Editing an antibody Fv against a CopG family regulator

The target is a CopG family transcriptional regulator from Corynebacterium, possibly one domain of it: MSYQDLVAITPATVDLSVASESMAYGDEEGAVIDLLIEAQKSGELSSGMIEAALRCELDRPYIELVEELAREIPS

The starting Fv, the first template, is: VH: EVKLQESGPSLVKPSQTLSLTCSVTGDILAGGFISWIRQFPGNRLEYMGFVLRRGLSIYNPSLKSRISITRDTSKNQYYLDLNSVTTEDTAVYYCANLKRGYWGQGTTVTVSS VL: DIELTQSPATLSVTPGNSVSISCRASQSLLDDNGKNYLFWYQQKSHESPRLLIKYASTLESGIPSRFSGSGSGTDFTLSINSVETEDLAVYFCQQGYSISQTFGGGTKLEIK

Backbone model:
């Protein structure tokens, strides 16, 4: 699972500019987190996006950050 | 070259709010989180919390009721606010990017009447 | 919180001799990715902490090879072979396994 695979399932209304800047610096972990945060800001963060993010090769503490964001999604 | 620099008052009275600024120069902080750490007299280090480049903030549970860590992305500055301080909050305060191993030089804050 | 217990609290050594500093974690710091999230720092008087060892055993760039780290899970060791006078400092372990990161209590290395 890659950052591009996560983008592919992300609603088109989510602002990608912050995450794209992180990718330009070669920081895929930061880009994954940025994308989830932007989706949360627009109210479009889904469990599907969380599951996809956890399948990216994230280091700690990024894994825990994704899990914290997951707790804020209404079931 | 990335540099972190803490600034703020060196003396704060009990019950007031301690407010510190971390200024970051050099514009590449891949992974993007800034942590605040303090060091008490006697060398003990305490992790206070962090904020990601995007403004997500996570706090040490022991401080959660009185701490705020925020940022201003336009100024590349990060802020620590600690409410209702006591003499037990006397410490050297650092900001750091722990992922990259960059630490500020620290700023000494004394809480005293 | 994950507690980190360092021992000894103070250590005195003659230059040229070797020392070991212990850090024990209250729970395992070994993740499923095979990494131990334990880090070692050196802090000289009036300075900020300096990263020495990443992921229990990886030497940070620019750190002398007389420093090394070992251990896994809950028990970790920082070793300094042939201590030099410039190594006078307090040494801390730090865990990055939990989002609630913590530090050990420190070990003061004194030079005889």
């Amino acid at each position: 699972m890659s950052y591009q695979d996560l983008v592919a399932i992300t609603p088109a209304t989510v602002d990608l500019s912050v995450a794209s800047e992180s990718m330009a610096y070669g920081d895929e972990e930061g880009a994954v987190i940025d994308l989830l945060i932007e989706a949360q800001k627009s109210g479009e963060l889904s469990s599907g996006m969380i599951e996809a993010a956890l399948r990216c090769e994230l280091d700690r503490p990024y894994i825990e950050l994704v899990e914290e964001l997951a707790r804020e999604i209404p079931s | 070259e990335v540099k972190l620099q803490e600034s703020g008052p060196s003396l704060v009275k009990p019950s007031q709010t301690l407010s510190l600024t971390c200024s970051v120069t050099g514009d590449i902080l891949a992974g993007g989180f800034i942590s605040w750490i303090r060091q008490f007299p006697g060398n003990r280090l305490e992790y206070m919390g962090f904020v990601l480049r995007r403004g997500l903030s996570i706090y040490n549970p022991s401080l959660k009721s009185r701490i705020s860590i925020t940022r201003d992305t336009s100024k590349n500055q990060y802020y620590l606010d600690l409410n209702s301080v006591t003499t037990e909050d006397t410490a050297v305060y650092y900001c750091a990017n722990l992922k990259r191993g960059y630490w500020g030089q620290g700023t000494t804050v004394t809480v005293s009447s | 919180d994950i507690e980190l217990t360092q021992s000894p609290a103070t250590l005195s050594v003659t230059p040229g001799n070797s020392v070991s500093i212990s850090c024990r974690a209250s729970q395992s710091l070994l993740d499923d990715n095979g990494k131990n999230y334990l880090f070692w720092y050196q802090q000289k008087s009036h300075e900020s902490p300096r990263l020495l060892i990443k992921y229990a055993s990886t030497l940070e760039s620019g750190i002398p090879s007389r420093f090394s780290g070992s251990g896994s899970g809950t028990d970790f060791t920082l070793s300094i072979n042939s201590v030099e006078t410039e190594d006078l400092a307090v040494y801390f372990c730090q865990q990055g396994y939990s989002i609630s990161q913590t530090f050990g209590g420190g070990t003061k290395l004194e030079i005889k």

All structures and binding changes here are computational predictions, not observations. Numbering is sequential along each chain; H: and L: mark the heavy and light chains, and unprefixed residues belong to the target.

Design 1 is H:p.Asp27Gln + H:p.Lys99Leu. H:Asp27 grazes Tyr25, while H:Lys99, in CDR-H3, forms a salt bridge with Glu29 and rests against Tyr62. Should binding be better or worse?

Result: Predicted to be far worse, with no reliable placement on the target. Putting greasy leucine beside an acid is a plausible cause, though neither edit is tested alone.

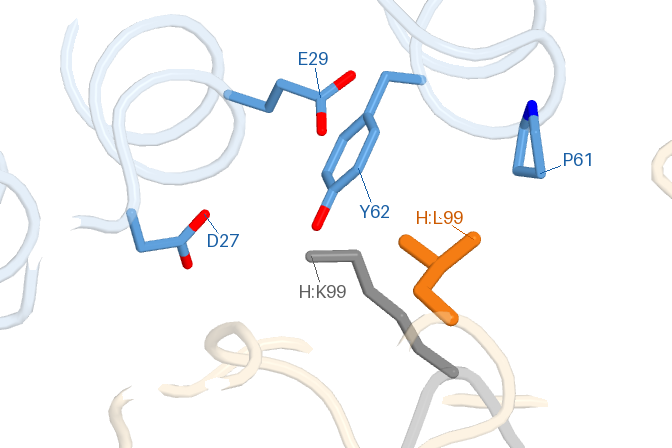
H:p.Lys99Leu near Asp27, Glu29, Pro61 and Tyr62, with the old side chain gray, the new one orange and target residues blue. In every panel, a dashed line is a polar contact in that particular model; some don't hold up in repeat predictions, and the text doesn't count them.

Design 2 is H:p.Gly31Pro + H:p.Leu52Phe + H:p.Lys99His. H:Gly31 skims Asp27 and Tyr62, H:Leu52 lies against Ile33 and Leu65, and H:Lys99 pairs with Glu29. Good or bad for binding?

Result: Neither, the model suggests, so the template stays. H:Pro31 meets Asp27, H:Phe52 adds Ile37, and H:His99 contacts Asp59. The Glu29 bridge and the one between L:Asp31 and Arg60 disappear, while H:Arg53 gains one to Asp27. Gains and losses may cancel.

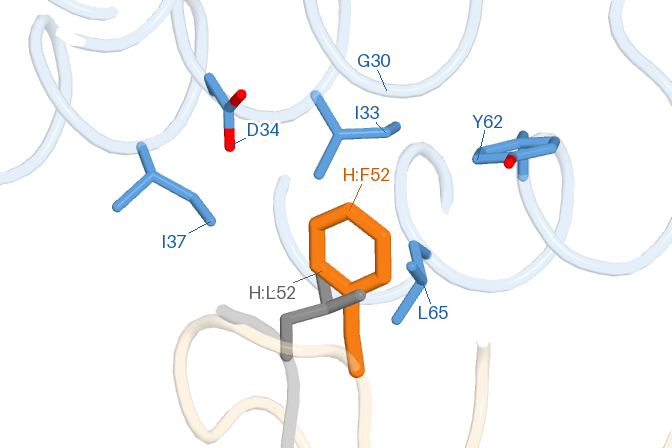
H:p.Leu52Phe near Ile33, Ile37 and Leu65.

Design 3 is H:p.Phe50Arg + H:p.Arg54Glu + L:p.Asp31Arg. H:Phe50 touches Leu65, and L:Asp31 pairs with Arg60. H:Arg54 lies along Val18, Asp34 and Ile37 and bridges to Glu38, close to the like-charged Lys41. Are these edits likely to harm binding?

Result: Yes, a large loss is predicted, and no dependable pose emerges. Each edit is suspect: one puts a charge against leucine, one an acid among acids, and one an arginine beside another.

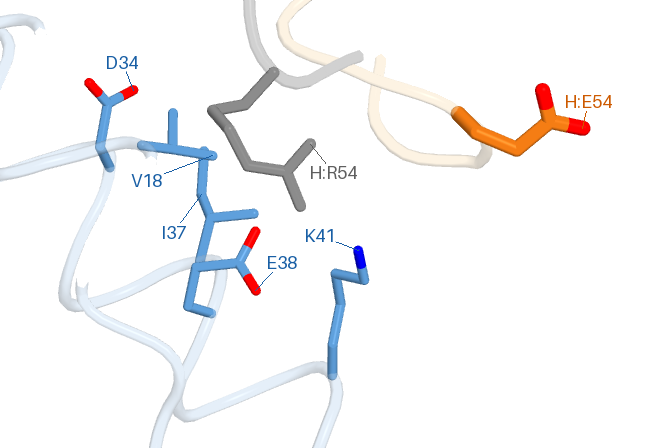
H:p.Arg54Glu laid onto the template's pose, near Val18, Asp34, Ile37, Glu38 and Lys41.

Design 4 is H:p.Gly32Ser + L:p.Ser98Lys. H:Gly32, in CDR-H1, has no consistent target contact, and L:Ser98, in CDR-L3, brushes Glu64. Would the Fv bind better or worse?

Result: Better, by prediction, and this becomes the template. H:Ser32 grazes Asp27 and Tyr62, L:Lys98 still only brushes Glu64, and L:Ile99 gains Pro61. These light contacts explain little; serine may steady its loop, or lysine may suit the acidic surface.

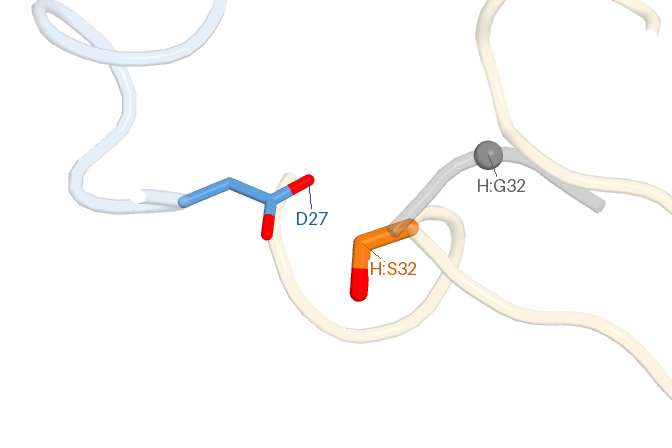
H:p.Gly32Ser near Asp27.

Design 5 is H:p.Phe33Met. H:Phe33, in CDR-H1, sits against Pro61. Is this good or bad for binding?

Result: Good, in the model, and the edit is carried forward. H:Met33 keeps Pro61 and also reaches Tyr62. A flexible hydrophobic chain probably follows this helical surface more closely than a rigid ring does.

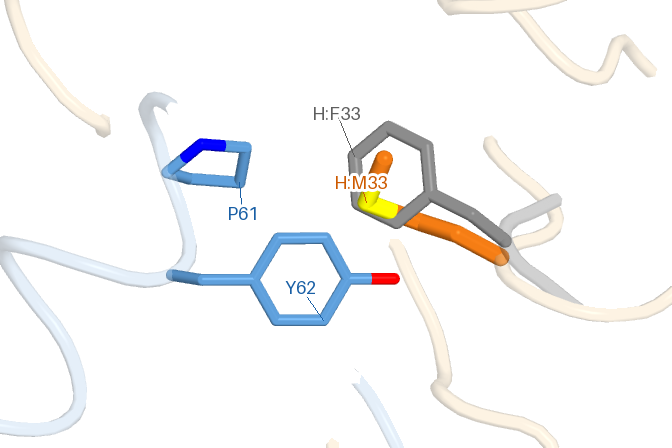
H:p.Phe33Met near Pro61 and Tyr62.

Design 6 is H:p.Arg54Lys + L:p.Asp31Tyr + L:p.Tyr37Glu. H:Arg54 now touches Val18 and Asp34. In CDR-L1, L:Asp31 pairs with Arg60, while L:Tyr37 hydrogen-bonds to Asp59 and lies against it and Arg60. Is harm to binding likely?

Result: Yes, severe harm is predicted, with no credible pose, and the template stands. Replacing a ring with an acid beside Asp59 could both remove packing and add repulsion, although the other edits may contribute.

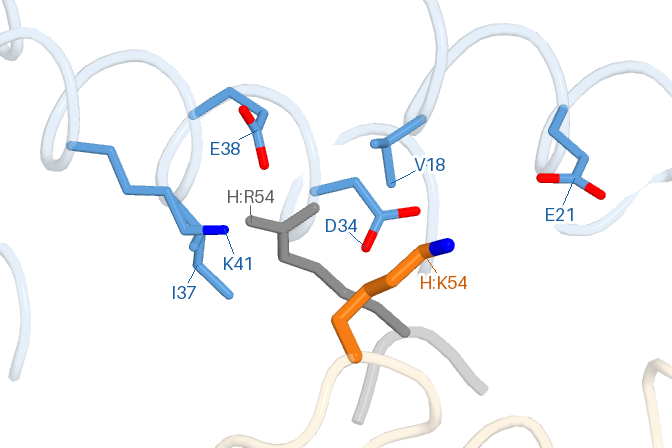
H:p.Arg54Lys near Val18, Glu21, Asp34, Ile37 and Glu38.

Design 7 is H:p.Ile28Trp + H:p.Ser32Ile. H:Ile28 leans on Tyr25, and H:Ser32 lightly touches Asp27 and Tyr62. Better or worse for binding?

Result: Much worse, as modelled. Neither new residue holds a target contact, and CDR-H2 loses contacts with Ile33, Pro61 and Leu65. Extra bulk in CDR-H1 may displace the heavy chain.

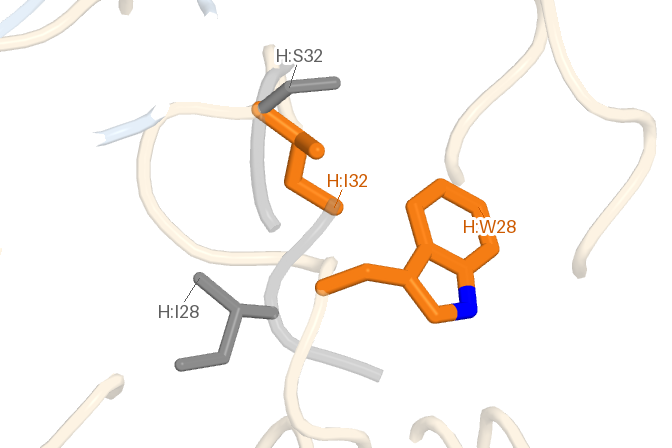
H:p.Ile28Trp + H:p.Ser32Ile, with the template laid onto the new pose and no target residue drawn.

Design 8 is H:p.Lys99Arg + L:p.Gly96Gln. H:Lys99 now bridges to both Glu29 and Asp59, and L:Gly96 skims Arg60. Are the edits good or bad?

Result: Neither; predicted binding is similar, and they are not kept. H:Arg99 retains both bridges, hydrogen-bonds to the Arg60 backbone and meets Tyr62. L:Gln96 stays peripheral, and H:Leu56 loses Ile37. Either basic side chain appears to serve these acids.

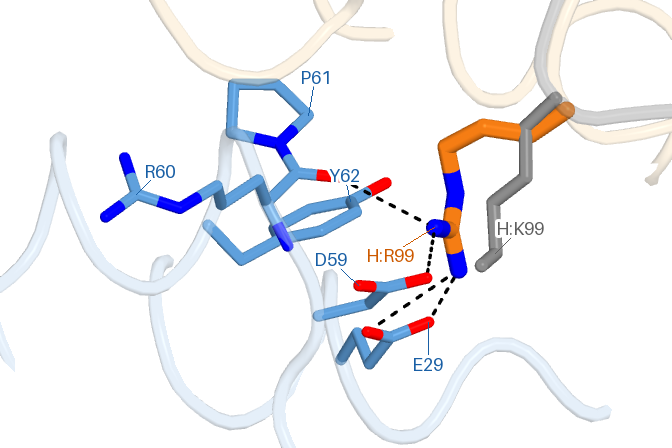
H:p.Lys99Arg near Glu29, Asp59, Arg60 and Tyr62.

Design 9 is H:p.Arg54Thr. H:Arg54, in CDR-H2, contacts Val18 and Asp34. Is the edit likely to be harmful?

Result: No, it is predicted to be neutral, and the template is unchanged. H:Thr54 touches only Asp34. The arginine makes no salt bridge in this template, which may be why its charge is dispensable.

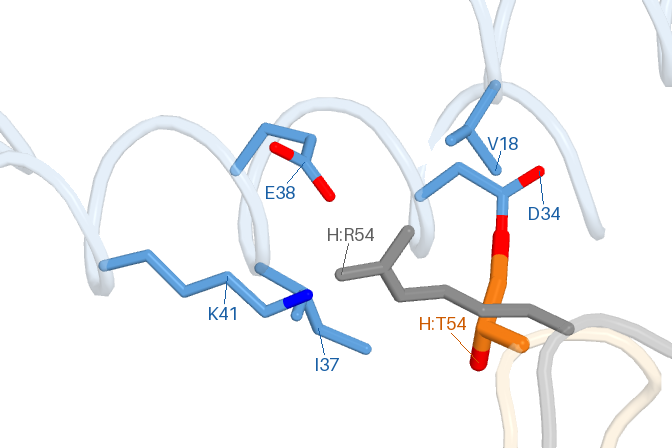
H:p.Arg54Thr near Val18, Asp34 and Ile37.

Design 10 is H:p.Leu29Ile + H:p.Arg54Thr + H:p.Leu56Tyr. H:Leu29 lies along Tyr25, Gly26 and Asp27, H:Arg54 touches Val18 and Asp34, and H:Leu56 contacts Ile37 and Leu65. Should the Fv bind better or worse?

Result: Better, the model predicts, and all three edits enter the template. H:Ile29 keeps Tyr25 and Asp27. H:Thr54 meets Val18, Asp34 and Ile37, with a backbone hydrogen bond to Lys41, and H:Tyr56 extends to Leu69. H:Arg100 gains a bridge to Asp27, though H:Arg71 nears the like-charged Lys41 and some packing on Ile33 and Pro61 is lost. Wider hydrophobic coverage by tyrosine may help, but only the threonine has been tested alone, with a neutral outcome.

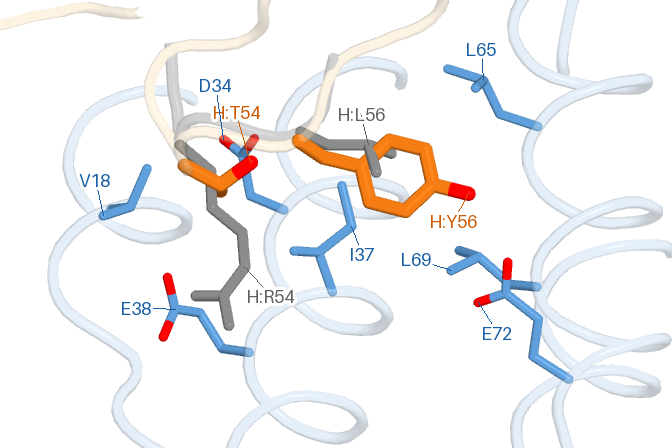
H:p.Arg54Thr + H:p.Leu56Tyr near Val18, Asp34, Ile37, Leu65 and Leu69, with the previous template laid onto the new pose.

Design 11 is H:p.Ser32Ile + H:p.Tyr56Ser + L:p.Tyr37Thr. H:Ser32 grazes Asp27, H:Tyr56 covers Ile37, Leu65 and Leu69, and L:Tyr37 engages Asp59 and Arg60. Good or bad for binding?

Result: Very bad, by prediction, and the complex cannot be placed reliably. Removing both rings probably strips packing from separate patches. H:Ile32 also appeared in design 7, so it remains a suspect too.

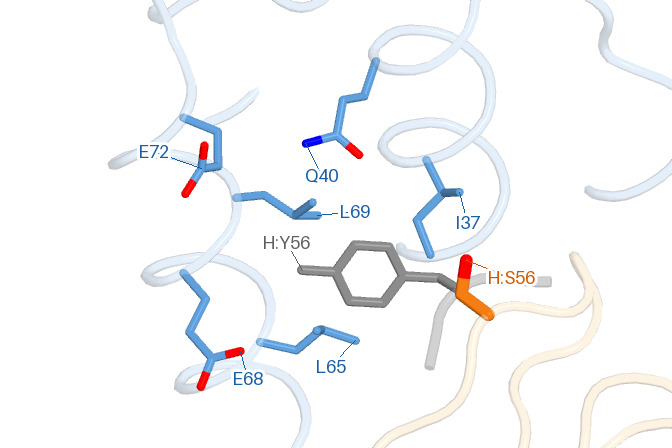
H:p.Tyr56Ser near Ile37, Leu65 and Leu69.

Design 12 is L:p.Gly96Leu + L:p.Tyr97Leu, both in CDR-L3. L:Gly96 skims Arg60 and Glu64, while L:Tyr97 rests on Arg60 and makes a backbone hydrogen bond to it. Is this pair likely to harm binding?

Result: Yes, predicted binding falls, so the template stays. L:Leu97 keeps both interactions, L:Leu96 grazes Arg60, and L:Ile99 gains a backbone hydrogen bond to Glu64. The contacts do not explain the loss; an aromatic face may suit arginine better than leucine does.

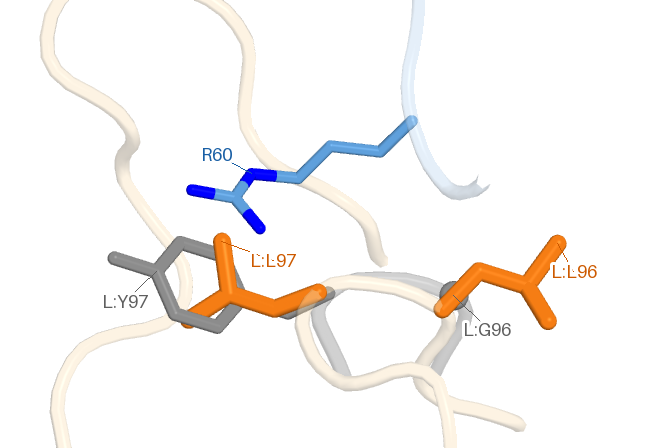
L:p.Gly96Leu + L:p.Tyr97Leu near Arg60.

Design 13 is H:p.Leu52Ser. H:Leu52, in CDR-H2, now only lightly touches Ile33, Ile37 and Leu65. Would binding be better or worse?

Result: Far worse, in the model. H:Ser52 merely brushes Ile37, and H:Arg100 loses its bridge to Asp27, although L:Ile99 gains a backbone bond to Glu64. Leucine probably fills a hydrophobic space that small, polar serine leaves open, consistent with phenylalanine being tolerated in design 2. Light contact need not mean a dispensable residue.

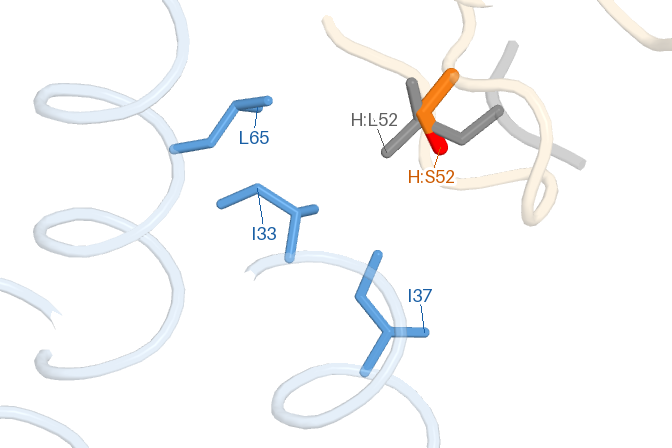
H:p.Leu52Ser near Ile33, Ile37 and Leu65.

Design 14 is L:p.Tyr97Trp. L:Tyr97 lies against Arg60 and bonds to it through the backbone. Is the edit good or bad?

Result: Neither, as computed, and it is not adopted. L:Trp97 preserves both interactions, though L:Asp31 loses its bridge to Arg60. Either ring seems to offer the arginine a suitable surface.

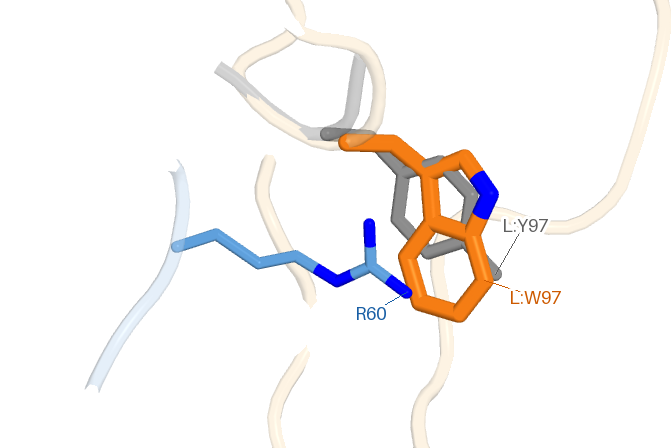
L:p.Tyr97Trp near Arg60.

Design 15 is H:p.Thr54Val + L:p.Tyr37Phe. H:Thr54 touches Val18, Asp34 and Ile37, with a backbone bond to Lys41. L:Tyr37 lies against Asp59 and Arg60 and hydrogen-bonds to Asp59. Is binding likely to suffer?

Result: No, little change is expected, and the template remains. H:Val54 keeps threonine's contacts and adds Glu38. L:Phe37 keeps the packing without the hydrogen bond, and the bridges from H:Lys99 to Asp59 and L:Asp31 to Arg60 lapse. Shape may matter more than the hydroxyl at both positions.

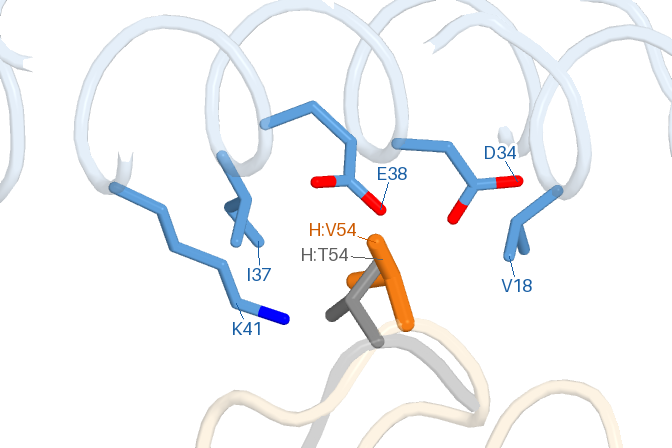
H:p.Thr54Val near Val18, Asp34, Ile37, Glu38 and Lys41.

Design 16 is H:p.Ile29Tyr + L:p.Asn33Leu + L:p.Tyr37Phe. H:Ile29 contacts Tyr25 and Asp27, L:Asn33 grazes Asp59, and L:Tyr37 engages Asp59 and Arg60. Better or worse?

Result: A large drop in binding is predicted. H:Tyr29 loses Tyr25, L:Leu33 has no lasting contact, and both the L:Tyr37 hydrogen bond and the L:Asp31 bridge are gone. Since design 15 tolerates L:Phe37, the other two edits are likelier causes.

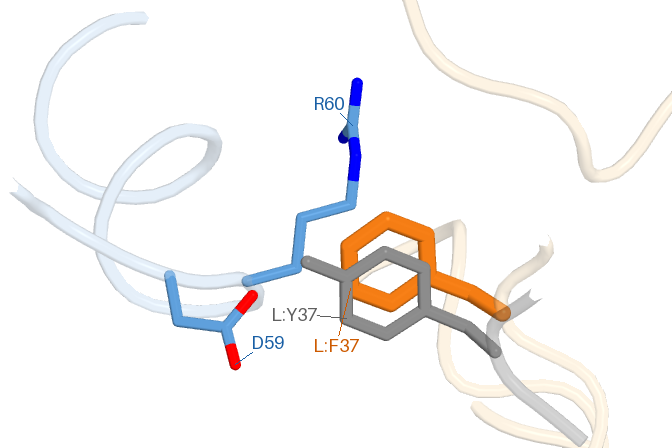
L:p.Tyr37Phe near Asp59 and Arg60.

Design 17 is L:p.Ile99Leu. L:Ile99, in CDR-L3, sits against Glu64 and Leu65. Good or bad for binding?

Result: Neither good nor bad, by prediction, so isoleucine stays. L:Leu99 touches the same residues, suggesting that this spot accepts an aliphatic side chain with either branching pattern.

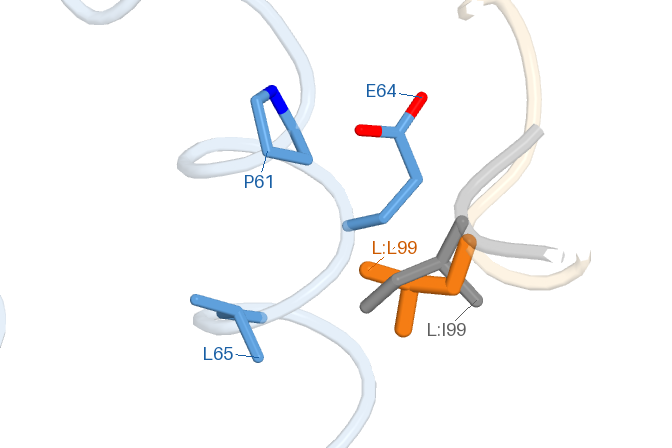
L:p.Ile99Leu near Pro61, Glu64 and Leu65.

Design 18 is H:p.Lys99Arg + L:p.Lys35Glu. H:Lys99 bridges to Glu29 and Asp59 and touches Tyr62, while L:Lys35, in CDR-L1, also pairs with Asp59. Are these edits likely to be harmful?

Result: Yes, the predicted loss is large. H:Arg99 keeps Glu29 and hydrogen-bonds to Tyr62 but loses Asp59, and L:Glu35 makes no stable contact. H:Met33 loses Pro61 and L:Asp31 its bridge, despite new light-chain hydrogen bonds to Arg60 and Glu64. Design 8 tolerates H:Arg99, so the charge reversal beside Asp59 is the likelier cause.

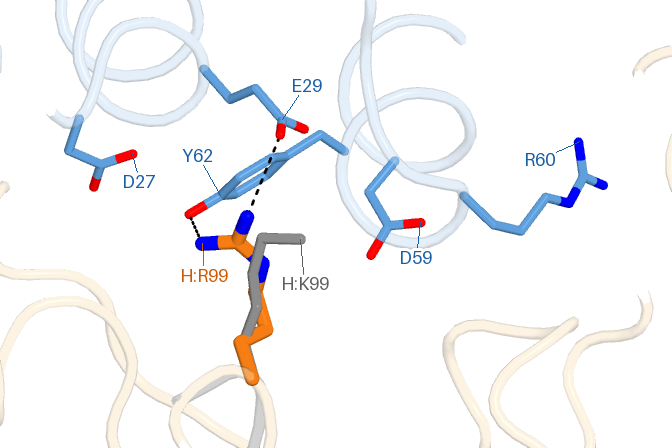
H:p.Lys99Arg near Glu29, Asp59, Arg60 and Tyr62.

The best overall is design 10, which has a confidently modelled interface and is predicted to bind far better than the starting Fv. It carries H:p.Leu29Ile + H:p.Gly32Ser + H:p.Phe33Met + H:p.Arg54Thr + H:p.Leu56Tyr + L:p.Ser98Lys.

Its sequence is: VH: EVKLQESGPSLVKPSQTLSLTCSVTGDIIAGSMISWIRQFPGNRLEYMGFVLRTGYSIYNPSLKSRISITRDTSKNQYYLDLNSVTTEDTAVYYCANLKRGYWGQGTTVTVSS VL: DIELTQSPATLSVTPGNSVSISCRASQSLLDDNGKNYLFWYQQKSHESPRLLIKYASTLESGIPSRFSGSGSGTDFTLSINSVETEDLAVYFCQQGYKISQTFGGGTKLEIK

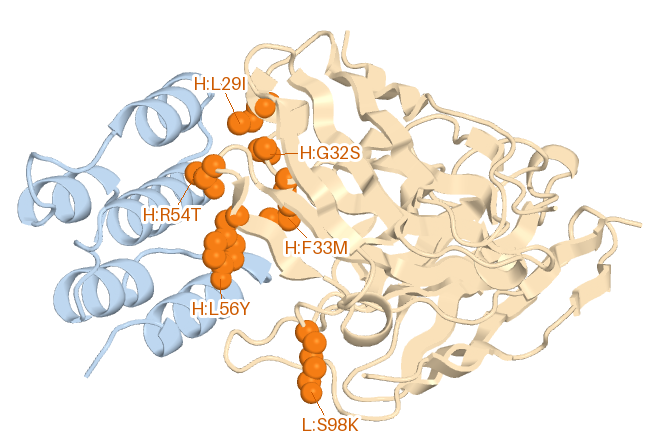
The whole final complex, with the target pale blue, the binder pale orange and side chains that differ from the start as orange spheres.

The predictions favor hydrophobic cover for the helical patch of Ile33, Ile37, Leu65 and Leu69, supplied by H:Phe50, H:Leu52, H:Tyr56, H:Ile58 and isoleucine or leucine at L:99. They favor methionine over phenylalanine at H:33, against Pro61 and Tyr62, and aliphatic residues at H:28 and H:29, against Tyr25. H:54 needs no charge and accepts threonine or valine.

Around the acids, the favored design places H:Lys99 by Glu29 and Asp59, L:Lys35 by Asp59, H:Arg100 by Asp27 and H:Arg53 by Glu21. Asp59 and Arg60 appear to want aromatic neighbors at L:37 and L:97, while the bridge from L:Asp31 can lapse with little predicted cost.

The clearest thing to avoid is a small polar residue at H:52. On less direct evidence, from combined edits, the predictions also disfavor acids facing Asp59 or Glu38, extra bulk at H:28, H:29 and H:32, leucine at H:99, and loss of the rings at H:56, L:37 and L:97.